Student: An arginine near the N-terminus stands out as the lone basic residue in a site rich in leucine, isoleucine and proline. The site belongs to a bacterial tyrosine-specific protein phosphatase domain-containing protein.

The target sequence is: MIRIPDTRLHVGGKVDAELRHDDAWAVVNTAKTVHCEIMGWGNRPPSDHPKYVELEDGQLLSFNWVDGAAYLFDFQDRGVERFTRALDFIDRWYPTKDILINCDQGQSRSPTVALLYLAKRLGTLPDTSFAHARESFQVIYPPYAPKGIADFVSTSWNEIR

The starting antibody Fv is: VH: QVQLVQSGAEVKKPGASVKVSCKASGYDLEDLYLNWVRQATGQGLEWMGGMIPQAGWTGYAQKFQGRVTMTTNTAISTAYMELSSLRSEDTAVYYCVRLVLAIRRRGDSLFLDPWGQGTLVTVSS VL: QSVLTQPPSASGTPGQRVTISCSGSSSNIGRGAVSWYQQLPGTAPKLLIYSNNNRASGVPDRFSGSKSGTSASLAIGGLQSEDEADYYCAAVDFSGTPTWVFGGGTRLTVL

How do they meet?

Tutor: Numbering each chain sequentially, that arginine is the target's R3, salt-bridged to heavy-chain D31. CDR-H3 runs along the target's loop from L122 to P126, and both antibody chains reach the helix bearing V139. Every structure and outcome here is computed, with nothing measured.

Student: Does heavy-chain Y33T/L110K strengthen or weaken the complex?

Tutor: It is predicted to weaken it greatly. Y33, in CDR-H1, lies against the target's I2, P5 and I140, and L110, in CDR-H3, against its V139. The mutant has no reliable placement. Shrinking a ring and putting charge on a hydrophobic patch could each be responsible.

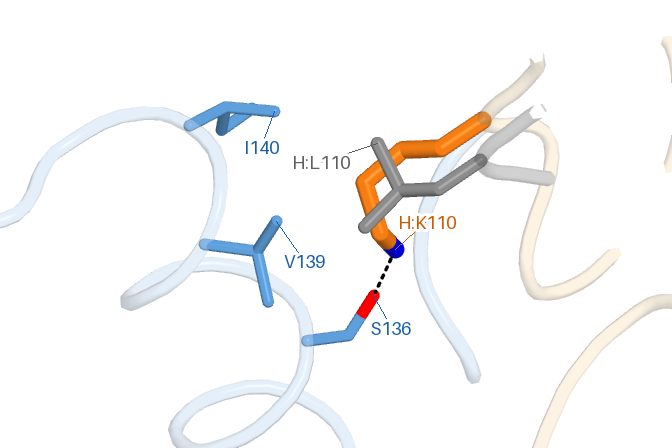
Heavy-chain L110K beside target S136, V139 and I140, with the old side chain gray, the new one orange and target residues blue. In every panel, a dashed line is a polar contact in that particular model; only those that persist from model to model count as bonds in the text.

Student: Can you tell me how binding shifts, if at all, with heavy-chain A102D/R105G?

Tutor: Predicted binding doesn't shift. Position 102 only grazes the target's T124 either way. Position 105 loses its backbone hydrogen bond to the target's G123, and heavy-chain R104 its bond to L122, but heavy-chain G107 now bonds to G123, perhaps compensating.

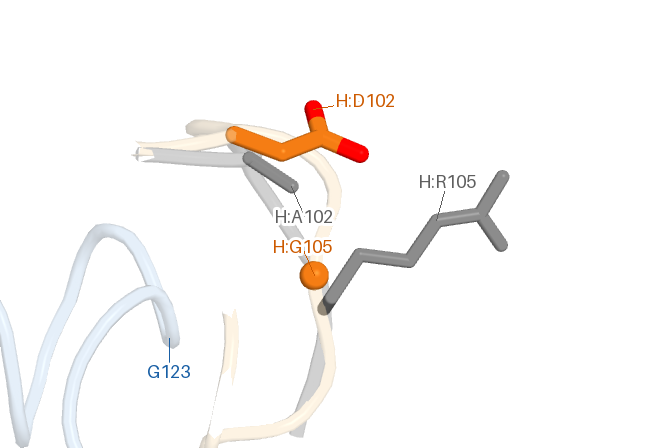
Heavy-chain A102D/R105G with target G123.

Student: Should heavy-chain I103P/S109G go into affinity maturation?

Tutor: Yes, it is predicted to boost binding and becomes the baseline. The contacts don't explain why: P103 gives up isoleucine's packing against the target's D6 and T124, and G109 loses serine's faint touch on T124. Proline restricts a backbone and glycine frees it, so CDR-H3 may adopt a more suitable shape.

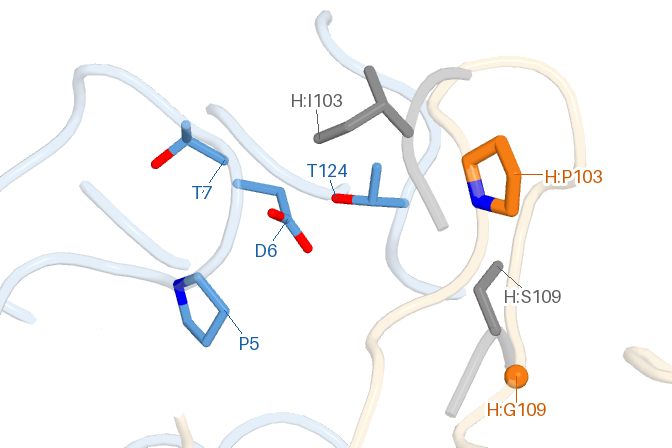
Heavy-chain I103P/S109G near target P5, D6, T7 and T124.

Student: True or false: heavy-chain Y33L/R104V makes a weaker binder.

Tutor: False; predicted binding hardly moves, and the baseline stays. L33 loses tyrosine's hydrogen bond to the target's I140 backbone but still rests against P5 and I140, suggesting that hydrophobic bulk can suffice. Position 104 trades packing against the target's L122 for a backbone bond to G123.

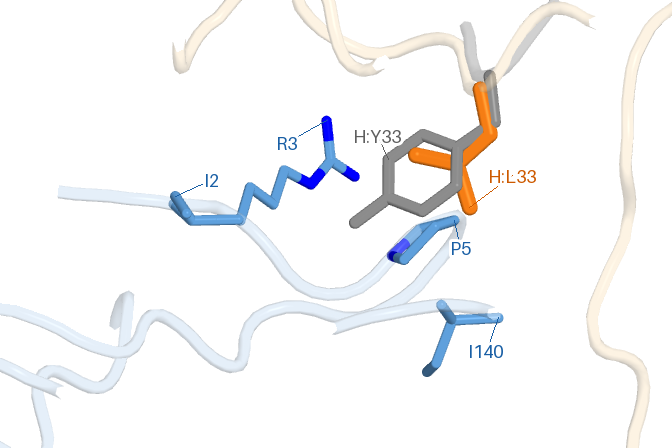
Heavy-chain Y33L with target I2, R3, P5 and I140.

Student: Does light-chain G32D strengthen or weaken the complex?

Tutor: Neither, by prediction. This CDR-L1 glycine has no lasting contact, and aspartate merely brushes the target's S136, apparently too peripheral to matter.

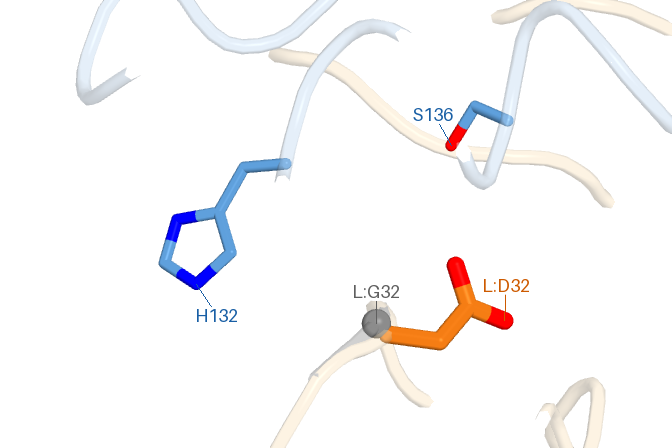
Light-chain G32D near target H132 and S136.

Student: How does binding shift, if at all, with heavy-chain R105V?

Tutor: It shifts upward in the prediction, giving a new baseline. Arginine by now only skims the target's L122. With valine, the backbones of heavy-chain 105 and 106 bond to the target's G123, that of 104 to L122, and that of 101 to D6. Beta-branched valine favors an extended backbone, which may align the two loops.

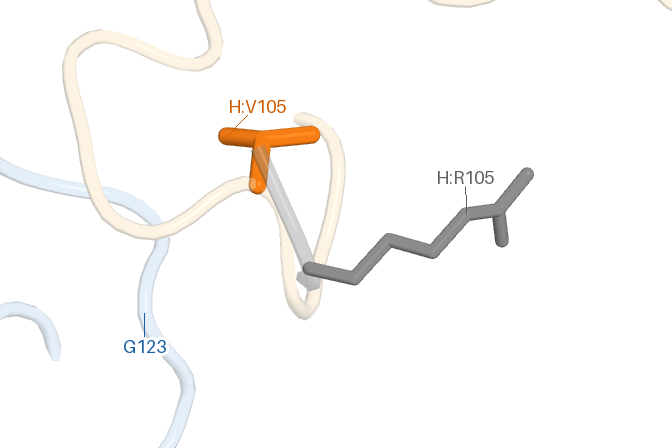
Heavy-chain R105V beside target G123.

Student: Should heavy-chain V100S/L110I go into affinity maturation?

Tutor: Yes, modelled binding improves, and the pair joins the baseline. Position 100 stays marginal to the target's D6. Where L110 meets only the target's V139, isoleucine also fits against S136 and I140, and heavy-chain L101 gains contact with P5. A closer fit to the helix is plausible, though neither mutation is tested alone.

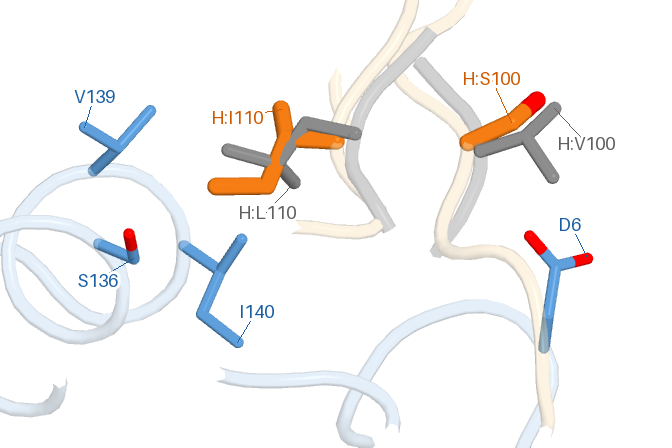
Heavy-chain V100S/L110I with target D6, S136, V139 and I140.

Student: True or false: heavy-chain V105G makes a weaker binder.

Tutor: True, it is predicted to be weaker. The backbone bond from 105 moves from the target's G123 to L122, while heavy-chain R104 loses its bond to L122 and heavy-chain G107 switches from L125 to G123. Flexible glycine seems to let the pairing slip. Its earlier neutral result, alongside A102D, was against arginine, itself less favorable than valine.

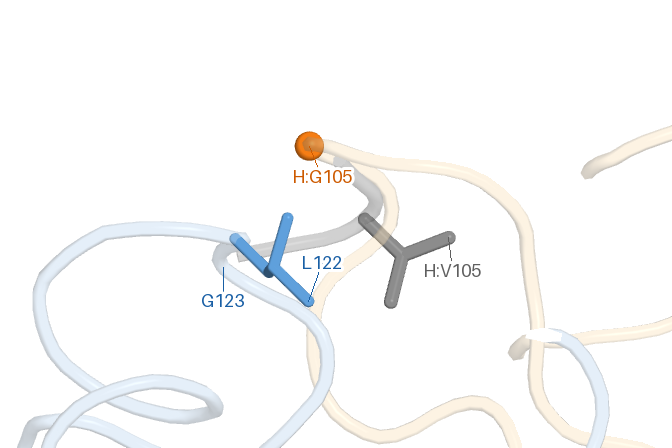
Heavy-chain V105G with target L122 and G123.

Student: Does heavy-chain D31E/V105G strengthen or weaken the complex?

Tutor: It weakens the modelled complex. Glutamate keeps aspartate's salt bridge to the target's R3, while CDR-H3 slips just as with V105G alone. The glycine probably accounts for the loss.

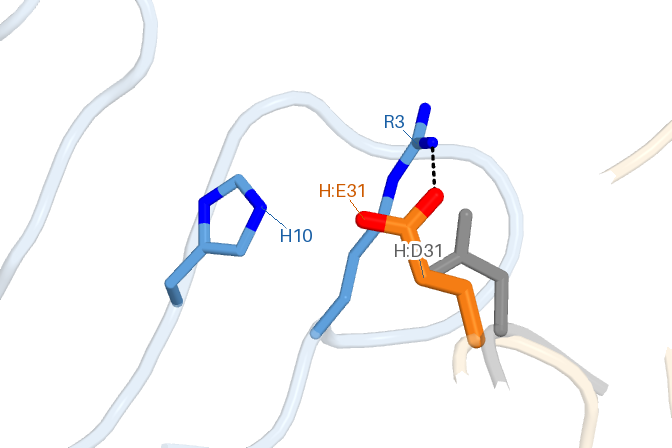
Heavy-chain D31E near target R3 and H10.

Student: What happens to binding with heavy-chain L101G?

Tutor: Predicted binding drops sharply. Leucine nestles against the target's P5 and T124 while its backbone bonds to D6, bridging separate target loops. With glycine, no dependable pose emerges, suggesting that this side chain anchors CDR-H3.

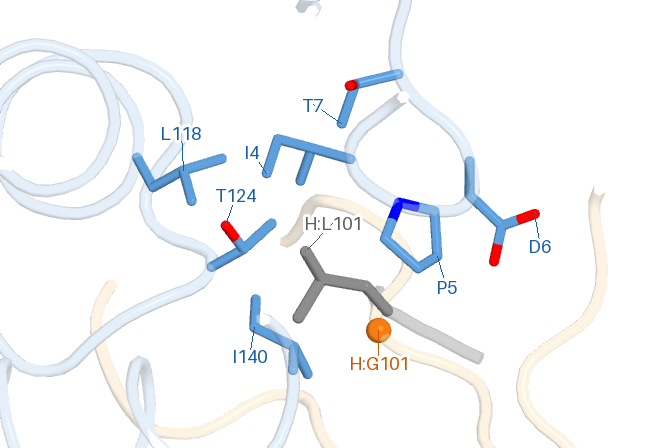
Heavy-chain L101G among target P5, D6, L118, T124 and I140.

Student: Should heavy-chain A102S go into affinity maturation?

Tutor: No, it is predicted to undermine binding. Both residues make only glancing contact, yet heavy-chain 104 to 106 lose their backbone bonds to the target's L122 and G123. The effect seems indirect, through loop shape. Polarity alone is a doubtful explanation, since A102D/R105G was tolerated before this pairing was established.

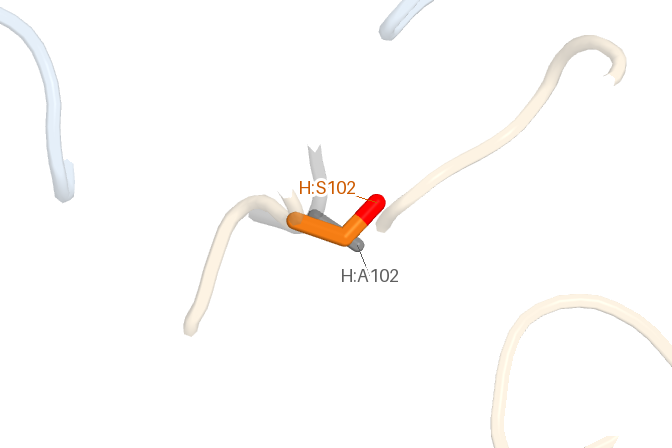
Heavy-chain A102S, with no target residue close enough to draw.

Student: True or false: heavy-chain G107N makes a weaker binder.

Tutor: False; computed binding is about level. Asparagine keeps glycine's backbone bond to the target's L125, an interaction that needs no side chain.

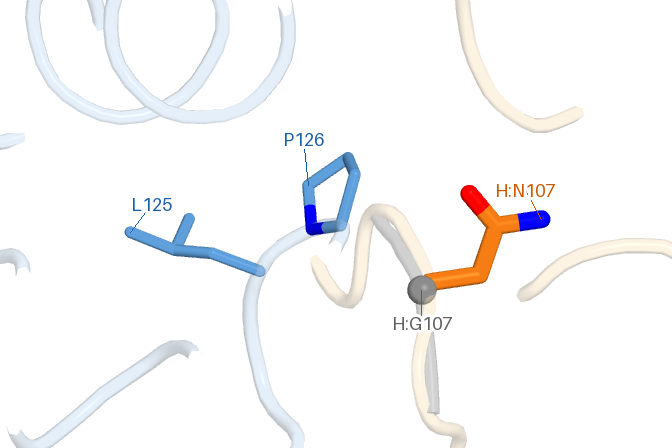
Heavy-chain G107N beside target L125 and P126.

Student: Does heavy-chain D31E/P103I strengthen or weaken the complex?

Tutor: It is expected to do neither. E31 again pairs with the target's R3, and isoleucine presses against the target's L122 and T124, which proline only brushes. Proline therefore looks dispensable here, a reason not to credit it alone for the I103P/S109G gain.

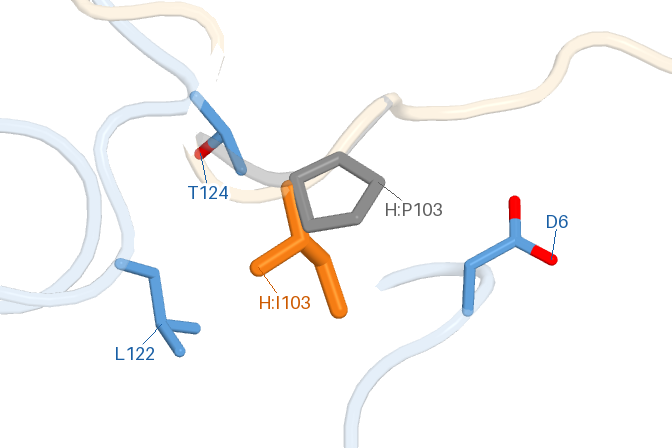
Heavy-chain P103I with target D6, L122 and T124.

Student: How does binding shift, if at all, with heavy-chain Y27R/Q54L?

Tutor: It doesn't shift in the prediction. Y27 has no steady contact, whereas arginine forms a salt bridge with the target's D6 but approaches its like-charged R3. In CDR-H2, L54 trades a hydrogen bond to the target's R3 backbone for contact with M1. Gains and costs may cancel.

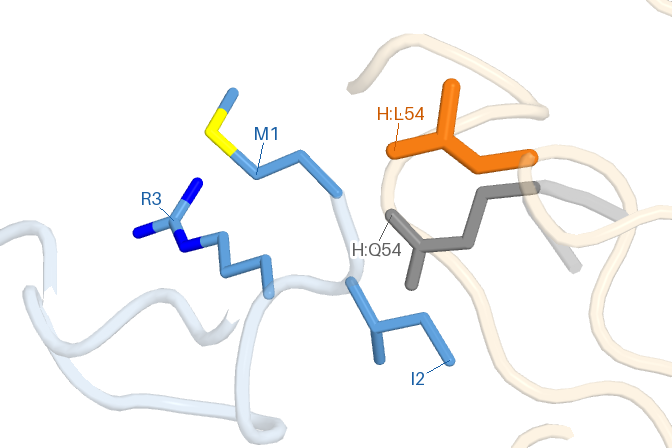
Heavy-chain Q54L near target M1, I2 and R3.

Student: Should heavy-chain I110R with light-chain R31W go into affinity maturation?

Tutor: No, predicted binding falls steeply. R110 hydrogen-bonds to the target's S136 but abandons the packing against V139 and I140. W31 lies against the target's H132, E135 and S136 and makes hydrogen bonds, but forfeits the salt bridge to E135. Either could be costly, though both trials with a positive charge at heavy-chain 110 fare very poorly.

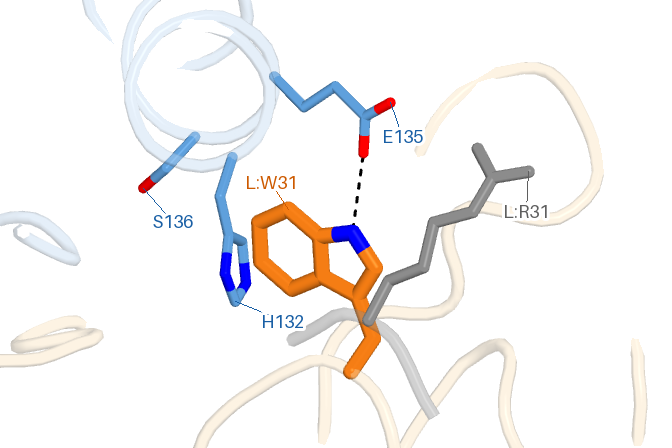
Light-chain R31W with target H132, E135 and S136.

Student: True or false: light-chain V92M makes a weaker binder.

Tutor: False; predicted binding is much the same. In CDR-L3, the longer methionine settles against the target's V139, which valine only grazes, but light-chain F94 loses its contact there. One hydrophobic partner apparently replaces another.

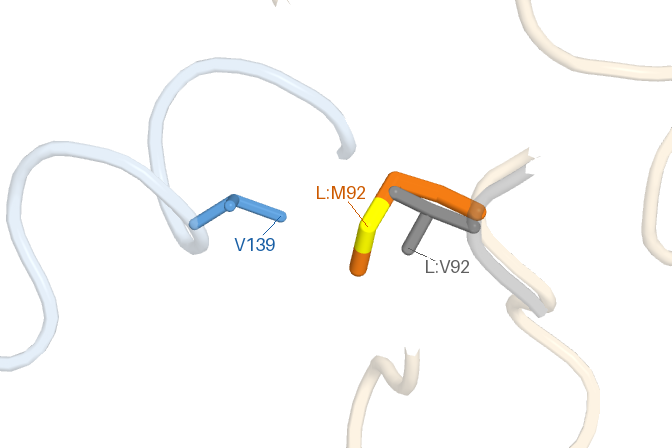
Light-chain V92M beside target V139.

Student: Does heavy-chain G107R strengthen or weaken the complex?

Tutor: Neither, in the prediction. Arginine loses the backbone bond to the target's L125 and only skims G123 through P126. That particular bond seems expendable.

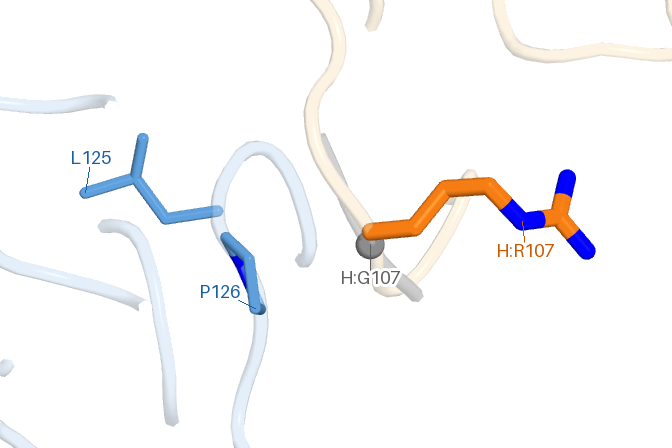
Heavy-chain G107R near target L125 and P126.

Student: Which design comes out best?

Tutor: The baseline carrying heavy-chain V100S/I103P/R105V/S109G/L110I, with the light chain unchanged. It is predicted to bind far better than the start, with a confidently modelled interface.

Its sequence is: VH: QVQLVQSGAEVKKPGASVKVSCKASGYDLEDLYLNWVRQATGQGLEWMGGMIPQAGWTGYAQKFQGRVTMTTNTAISTAYMELSSLRSEDTAVYYCVRLSLAPRVRGDGIFLDPWGQGTLVTVSS VL: QSVLTQPPSASGTPGQRVTISCSGSSSNIGRGAVSWYQQLPGTAPKLLIYSNNNRASGVPDRFSGSKSGTSASLAIGGLQSEDEADYYCAAVDFSGTPTWVFGGGTRLTVL

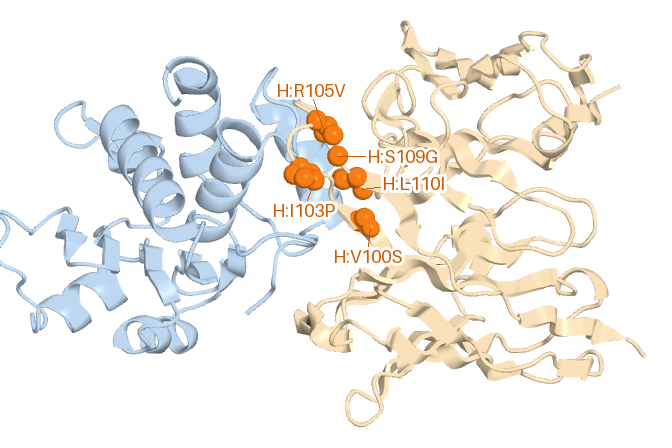
The whole final complex, with the target pale blue, the binder pale orange and side chains that differ from the start as orange spheres.

Student: What does this target want from a binder?

Tutor: The predictions favor hydrophobic anchors combined with backbone pairing. They favor leucine at heavy-chain 101 against the target's P5 and T124, isoleucine at heavy-chain 110 against its S136, V139 and I140, and a sizeable hydrophobic residue at heavy-chain 33. Valine at heavy-chain 105 and alanine at 102 appear to hold CDR-H3 in register with the target's backbone from L122 to L125.

Around that core, the best model has heavy-chain I52 and W57 against the target's P142. It also matches charges: an acid at heavy-chain 31 for the target's R3, heavy-chain R98 for its D6, and light-chain R31 for its E135. Heavy-chain 103 and 107 and light-chain 32 and 92 tolerate the alternatives tried.

On the heavy chain, the predictions argue against glycine at 101 or 105, serine at 102 and, less certainly because those mutations come in pairs, a positive charge at 110.